Reading a Designed Interface, One Mutation at a Time

The target is the tRNA/rRNA methyltransferase SpoU type domain-containing protein from the Bacteroidota/Chlorobiota group; the sequence shown may be one domain of it.

Target sequence: MPPHPLVVVAHDIRSAHNVGSIFRTADCAGLAGVVLAGFTATPDHRGVAKTALGAEDAVPWRHVEDVHTAVADLRAEGYTIAALERMPEAVEPPSVPASAFPLALVLGNEVHGVPADVLAEADLVVGLPQYGVKASLNVSVAFGVAAYGLVARARAVLGSG

Starting binder, a minibinder of 89 residues: MTTKEKYAGYSQEKIKAKLKEMVKNVSKYSQDSEEVNEAFYFVKDFFHKLSEEDKQEILDYAEYVAENQDDPGGNAENLYYYIKAKKEQ

This is the structural model for those sequences.
Amino acid sequence: MPPHPLVVVAHDIRSAHNVGSIFRTADCAGLAGVVLAGFTATPDHRGVAKTALGAEDAVPWRHVEDVHTAVADLRAEGYTIAALERMPEAVEPPSVPASAFPLALVLGNEVHGVPADVLAEADLVVGLPQYGVKASLNVSVAFGVAAYGLVARARAVLGSG
Amino acid sequence: MTTKEKYAGYSQEKIKAKLKEMVKNVSKYSQDSEEVNEAFYFVKDFFHKLSEEDKQEILDYAEYVAENQDDPGGNAENLYYYIKAKKEQ
């Protein structure tokens, strides 16, 4: 099966465990690639390899030191840039327009989220509804929910088989 | 306040000392703590300012800590690999 028209940009993800989880989701959801940006660990880190369980061999990936360079490169490749954040203007995955695919989804730091200057470059913000009152989701969990939602959306609006 | 702003003006000597302190202590905090997060941004923003000799000393110390401390969240190992990657750039 050709990959879905979705890539993930994991920016400044500190935990090797979270990175491995992101790889597993990217593989399972059939994403076209993983961009590891900033201080995000690569599969050379044994904790990433241990957690990714071979997904790092199945999904294309690259590391880019500067997230703004990563965004620019993806734009040149034809990707719409989306940030995964909790914001009033965020679009939930089922409501993402067909014109937003292919889509690059930027994840942010475990503590600080997606930086304001990256948010300013994004074409849209994708968000998950918060029905609870306390904690936000862990970034890798939020990505899992968003990725499958976006894949389902892409399949519905683009006719992918 | 960003890490870059907080530690602006640190001499190479102060950068080295602070980074050694951060490397020593990261395993004491939860994975999602501000303290661990600050250590990564400190490496990102200040490690390049160290001499090559001091970069190697910090890398060696980070490796020693990762191998010899209890590190249940993987913080010391994660920081060691980032320092290693940064040194190789």

The structures and the binding outcomes described here all come from computational prediction; none has been measured.

1. The starting binder is the first working design. Lys44 sits on its third helix. What happens with arginine in place of Lys44, which keeps the positive charge but changes the size and shape of the group carrying it? Prediction: the variant is a poorer predicted binder, and the working design stays as it is. Lys44 forms a salt bridge with the target's Asp12, whereas Arg44 has no confidently placed contact. Since both side chains are positive, charge alone cannot explain the drop; the bulkier arginine may simply fit less well here.

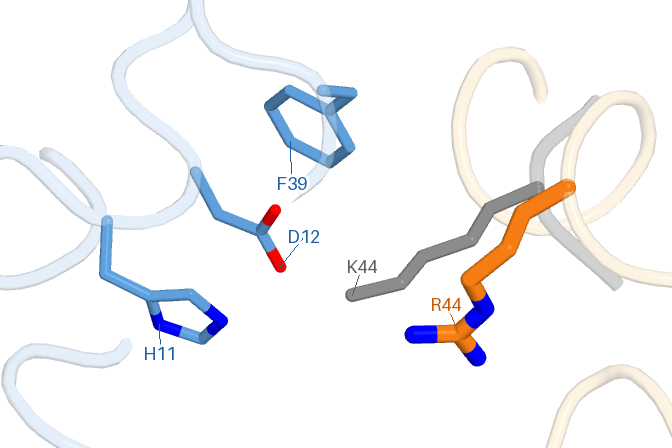
Arginine in place of Lys44, with the old side chain in gray, the new one in orange and the target's His11, Asp12 and Phe39 in blue. In every panel, a dashed line is a polar contact in that particular model; some don't hold up in repeat predictions, and the text doesn't count them.

2. Tyr81 lies on the binder's fifth helix. Can a polar, non-aromatic side chain do its job, with glutamine in place of Tyr81? Prediction: the modelled interface deteriorates, and the mutation is not kept. Tyr81 packs against the target's His45, and Gln81 still touches that residue, but the binder's neighbouring Glu77 loses its own packing on His45. A likely reason is that glutamine lacks the broad aromatic face that tyrosine offers to the histidine.

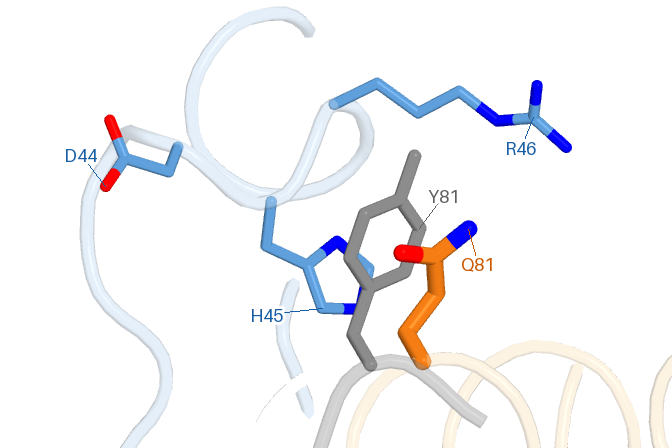
Glutamine in place of Tyr81, shown with the target's Asp44, His45 and Arg46.

3. This variant carries two mutations on the third helix: alanine in place of Glu34 and lysine in place of Phe40. How does the pair fare? Prediction: predicted binding is much weaker, and the working design is unchanged. Glu34 had hydrogen-bonded to the target's His112, and Phe40 had packed on the target's Arg14 and Phe39; neither replacement has a confident contact. Lysine brings a positive charge close to Arg14, which is probably unfavorable, but this variant alone cannot divide the loss between the two mutations.

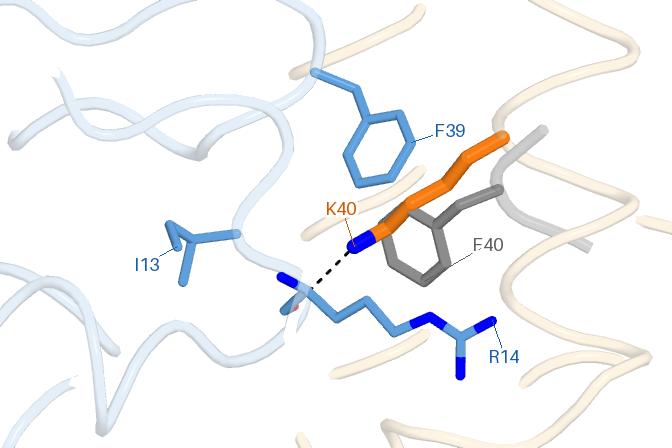
Lysine in place of Phe40, shown with the target's Ile13, Arg14 and Phe39.

4. Gln31 sits in a loop of the binder. What does a negative charge do there, with glutamate in place of Gln31? Prediction: the variant is a better predicted binder, and it becomes the working design. The listed contact is the same before and after: the backbone of residue 31 hydrogen-bonds to the target's Arg14. The contacts therefore do not account for the gain directly, though an acidic side chain near a positively charged arginine is a plausible source of it.

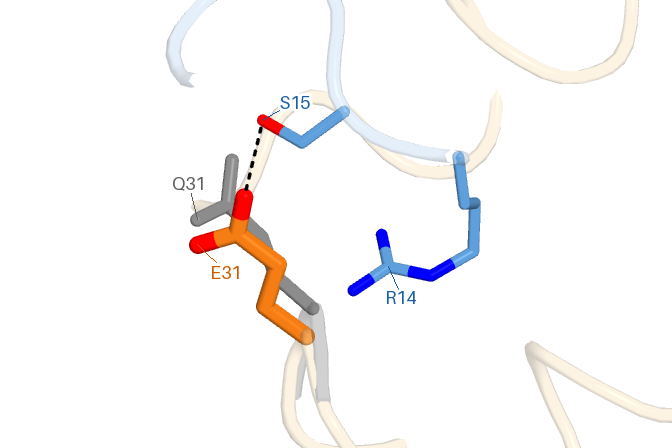
Glutamate in place of Gln31, shown with the target's Arg14 and Ser15.

5. Two mutations come together next: tyrosine in place of Asp32, in the loop beside Glu31, and aspartate in place of Asn78, on the fifth helix. One removes a negative charge and the other adds one. What is the net effect? Prediction: the modelled interface improves by a large margin, and both mutations are carried forward. Asp32 had a salt bridge with the target's Arg14; Tyr32 instead hydrogen-bonds to the target's Asn18 and packs on its Glu110. Asn78 had hydrogen-bonded to the target's His45. Asp78 keeps that bond, adds a salt bridge with Arg14, and its side chain hydrogen-bonds to the backbone of the target's Ala16. The pair seems to keep an acid paired with Arg14 while adding new contacts, but the gain cannot be assigned to either mutation alone.

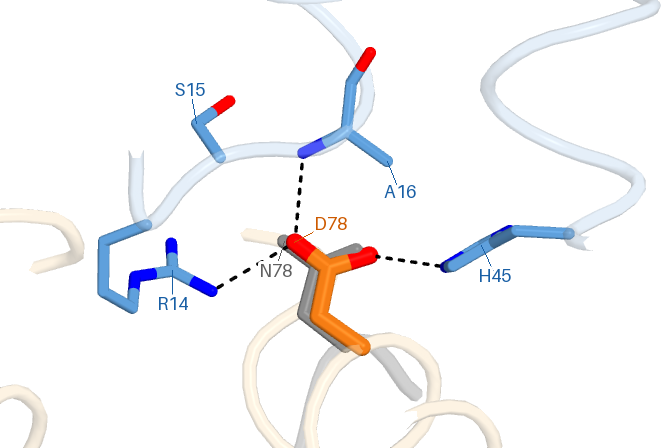
Aspartate in place of Asn78, shown with the target's Arg14, Ser15, Ala16 and His45.

6. Back to the loop, where residue 31 is now a glutamate. Would a large aromatic side chain serve better, with tryptophan in place of Glu31? Prediction: predicted binding is far weaker, and Glu31 stays. The backbone bond to the target's Arg14 survives. Glu31's hydrogen bond to the target's Ser15 gives way to packing on Ser15 and Asn18, and the binder's Asp78 loses its salt bridge with Arg14. Tryptophan is bulky and uncharged, so it may both disturb its surroundings and give up a favorable charge near the arginine.

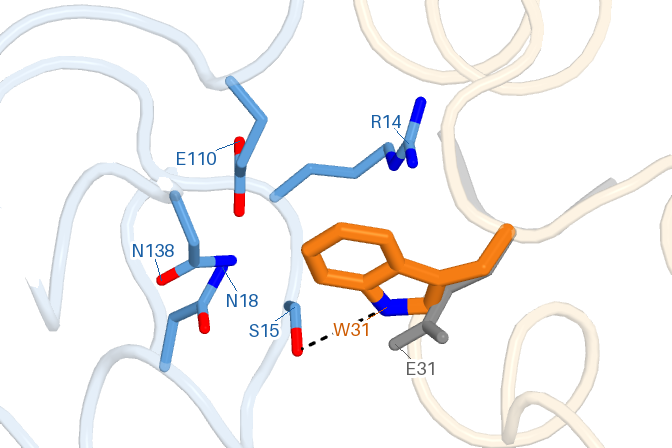
Tryptophan in place of Glu31, shown with the target's Arg14, Ser15, Asn18, Glu110 and Asn138.

7. Phe40 on the third helix is now changed by itself. How does the working design respond to arginine in place of Phe40? Prediction: the variant is a much poorer predicted binder, and Phe40 is retained. The phenylalanine packs on the target's Arg14 and Phe39, while Arg40 finds no confident contact. Placing one positive charge near another, in a spot where an aromatic ring had been, is the likely problem. The result also suggests that a change at this position alone could account for much of the loss in the earlier pair containing Lys40.

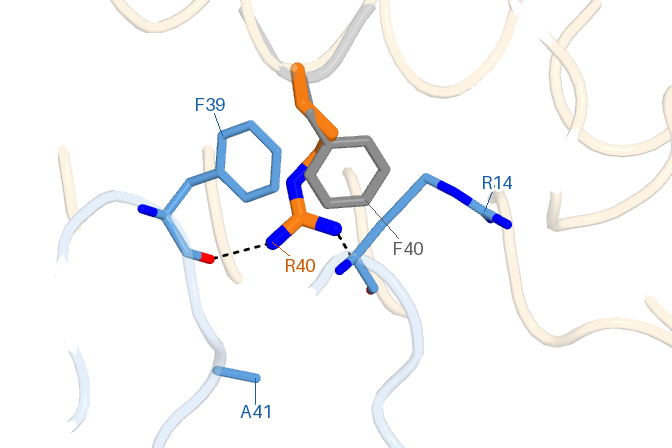
Arginine in place of Phe40, shown with the target's Arg14, Phe39 and Ala41.

8. Tyr41 is the next residue along that helix. How much does its hydroxyl group matter, if phenylalanine takes the place of Tyr41? Prediction: predicted binding is about the same, and the working design keeps its tyrosine. Both side chains pack on the target's Phe39. The aromatic ring, which the two share, appears to do most of the work, with the hydroxyl adding little.

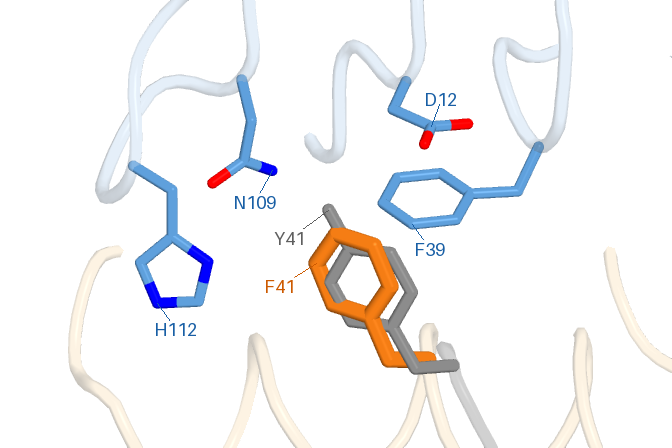
Phenylalanine in place of Tyr41, shown with the target's Asp12, Phe39, Asn109 and His112.

9. Tyr81 on the fifth helix can also be made greasy without being aromatic. What follows from leucine in place of Tyr81? Prediction: the modelled interface is weaker, and Tyr81 remains. Leucine still packs on the target's His45 and Arg46, just as tyrosine does, but the binder's Glu77 again loses its packing on His45. Neither glutamine nor leucine has an aromatic ring, which may be what this position needs.

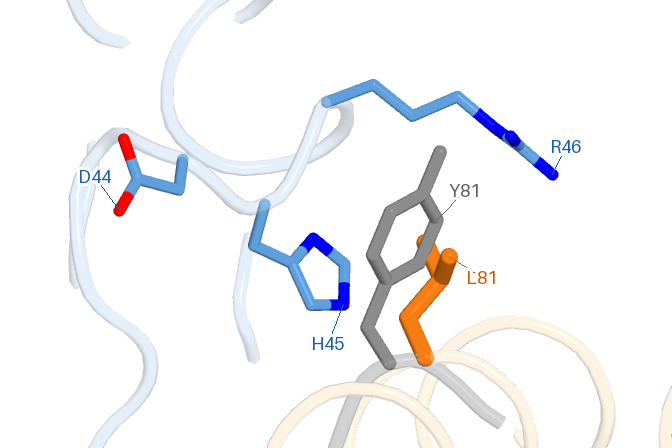
Leucine in place of Tyr81, shown with the target's Asp44, His45 and Arg46.

10. The very next residue is also a tyrosine. Does the same swap, leucine in place of Tyr82, have the same effect? Prediction: the variant is a better predicted binder, and it becomes the working design. Both side chains pack on the target's Phe39. With Leu82 in place, the binder's Tyr41 also packs on the target's Asp12 and Asn109, and the binder's Lys44 packs on Phe39. The smaller, fully nonpolar leucine may let its neighbors settle more closely.

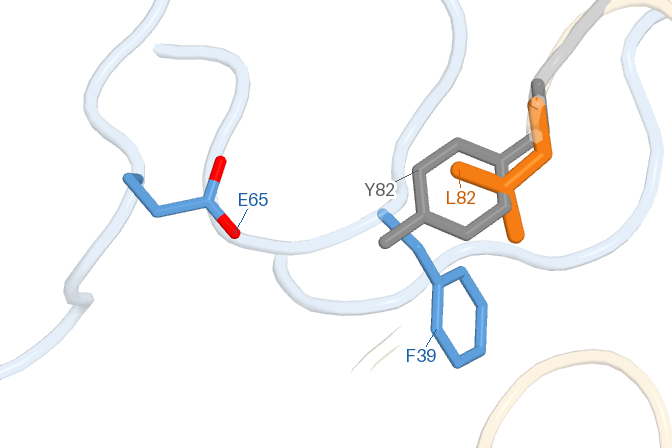
Leucine in place of Tyr82, shown with the target's Phe39 and Glu65.

11. Lys86 lies near the end of the fifth helix. Is one positive side chain as good as another here, with arginine in place of Lys86? Prediction: the outcome is about even, so the working design does not change. Arg86 preserves the salt bridge with the target's Glu65, although the binder's Gln89 loses its hydrogen bond to the same residue. Keeping the positive charge seems to be enough.

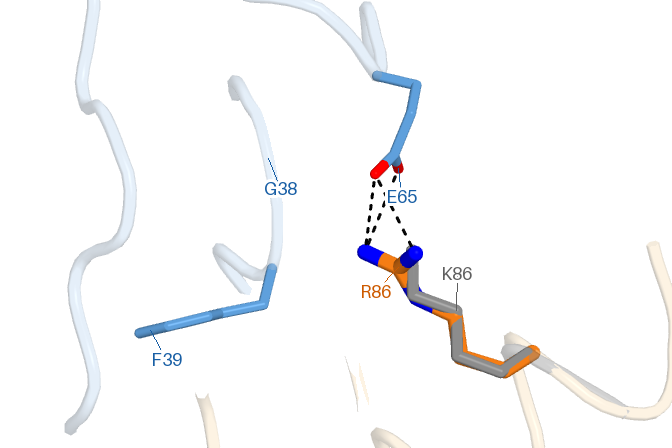
Arginine in place of Lys86, shown with the target's Gly38, Phe39 and Glu65.

12. Another pair: asparagine in place of Tyr41 on the third helix, and asparagine in place of Asp78 on the fifth. What becomes of the interface? Prediction: it deteriorates severely, and neither mutation is kept. Tyr41 had packed on the target's Asp12, Phe39 and Asn109. Asp78 had its salt bridge with the target's Arg14 and hydrogen bonds to His45 and the backbone of Ala16. Neither asparagine has a confident contact. The variant removes both an aromatic ring and a negative charge, and the cost of each remains unseparated.

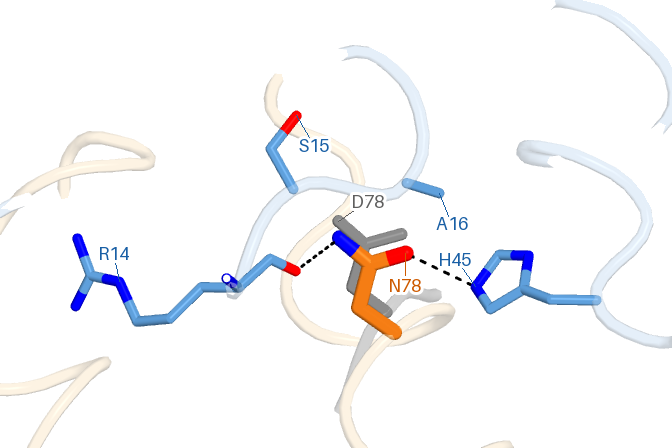
Asparagine in place of Asp78, shown with the target's Arg14, Ser15, Ala16 and His45.

13. What if the charge at position 86 is reversed, with aspartate in place of Lys86? Prediction: predicted binding is weaker, and Lys86 stays. The salt bridge with the target's Glu65 is gone, Asp86 has no steady contact with the target, and the binder's Gln89 loses its bond to Glu65. That last loss also occurred with arginine at no clear cost, so the likelier cause is two negative charges placed near each other.

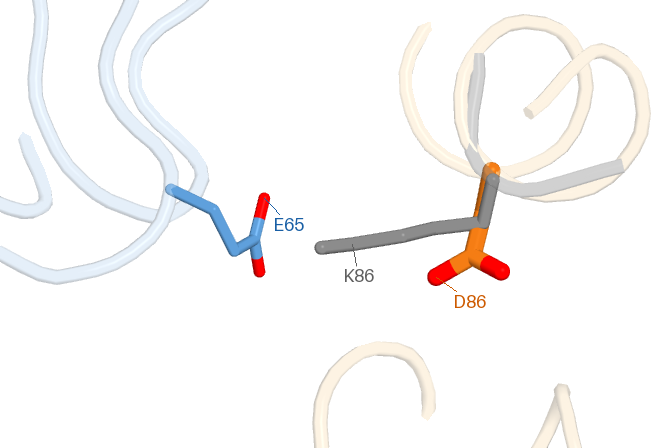
Aspartate in place of Lys86, shown with the target's Glu65.

14. Asp78 is now tested without a partner. Can a small, uncharged polar side chain stand in, with serine in place of Asp78? Prediction: the variant is a far poorer predicted binder, and the aspartate is kept. Serine holds on to the hydrogen bond with the target's His45 but loses the salt bridge with Arg14 and the bond to Ala16's backbone. The binder's Tyr41 gains packing on His112, and its Tyr81 gains contacts with Ala41 and Thr42 while losing Arg46. Those gains do not make up the difference, probably because serine carries no charge to pair with Arg14.

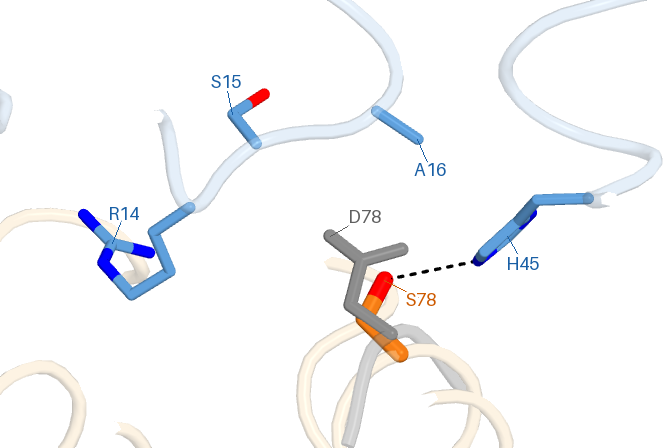
Serine in place of Asp78, shown with the target's Arg14, Ser15, Ala16 and His45.

15. Glu34, on the third helix, is last examined on its own. What does a greasy side chain do, with isoleucine in place of Glu34? Prediction: there is no real change, and the working design stands. The glutamate's hydrogen bond to the target's His112 disappears, and Ile34 makes only slight contact with Val111. Meanwhile, the binder's Asn37 gains a hydrogen bond to His112 and its Tyr41 packs there, which may offset the loss.

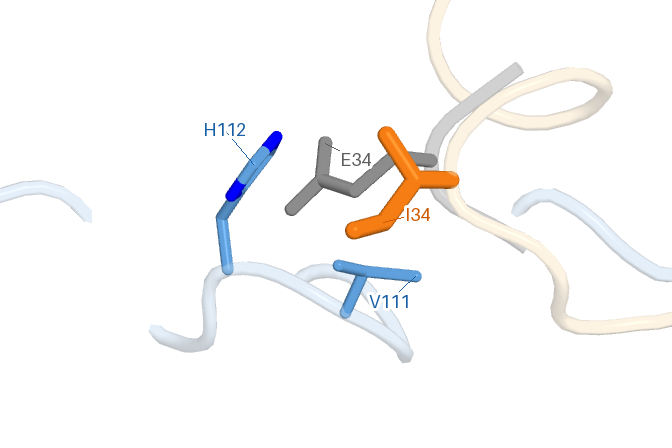
Isoleucine in place of Glu34, shown with the target's Val111 and His112.

The best design overall is therefore the working design reached with leucine at position 82. It differs from the start by Glu31, Tyr32, Asp78 and Leu82, and is a far better predicted binder.

Final binder: MTTKEKYAGYSQEKIKAKLKEMVKNVSKYSEYSEEVNEAFYFVKDFFHKLSEEDKQEILDYAEYVAENQDDPGGNAEDLYYLIKAKKEQ

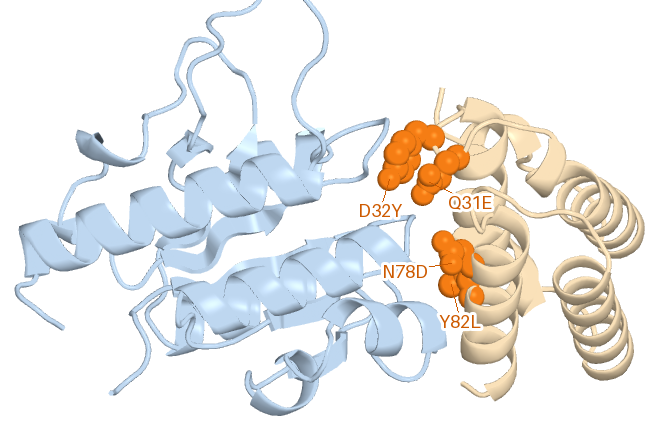
The whole final complex, with the target in pale blue, the binder in pale orange and the side chains that differ from the start as orange spheres.

What does this target want from a binder? The predictions favor negative charge around the target's Arg14. Aspartate at position 78 is the clearest case, since serine there is much worse, and glutamate at 31 is favored over both glutamine and tryptophan. Tyrosine at 32 comes with a large gain, but only alongside Asp78, so its own share is unknown.

Around the target's Phe39, the predictions favor nonpolar and aromatic side chains: phenylalanine at 40, an aromatic ring at 41, and leucine rather than tyrosine at 82. Positive charge at 40 is to be avoided. At 41 the hydroxyl looks dispensable, while asparagine was tried only as part of a poor pair. Next to the target's His45 and Arg46, position 81 favors tyrosine over glutamine or leucine.

The target's acidic residues call for positive partners. Lysine at 44, facing Asp12, is favored even over arginine, whereas at 86, facing Glu65, either will do and aspartate should be avoided. Position 34 is more forgiving, as isoleucine matches glutamate there. Val36, Asn37, Glu77 and Gln89 also touch the target in the final model, but were never changed, so their importance remains open.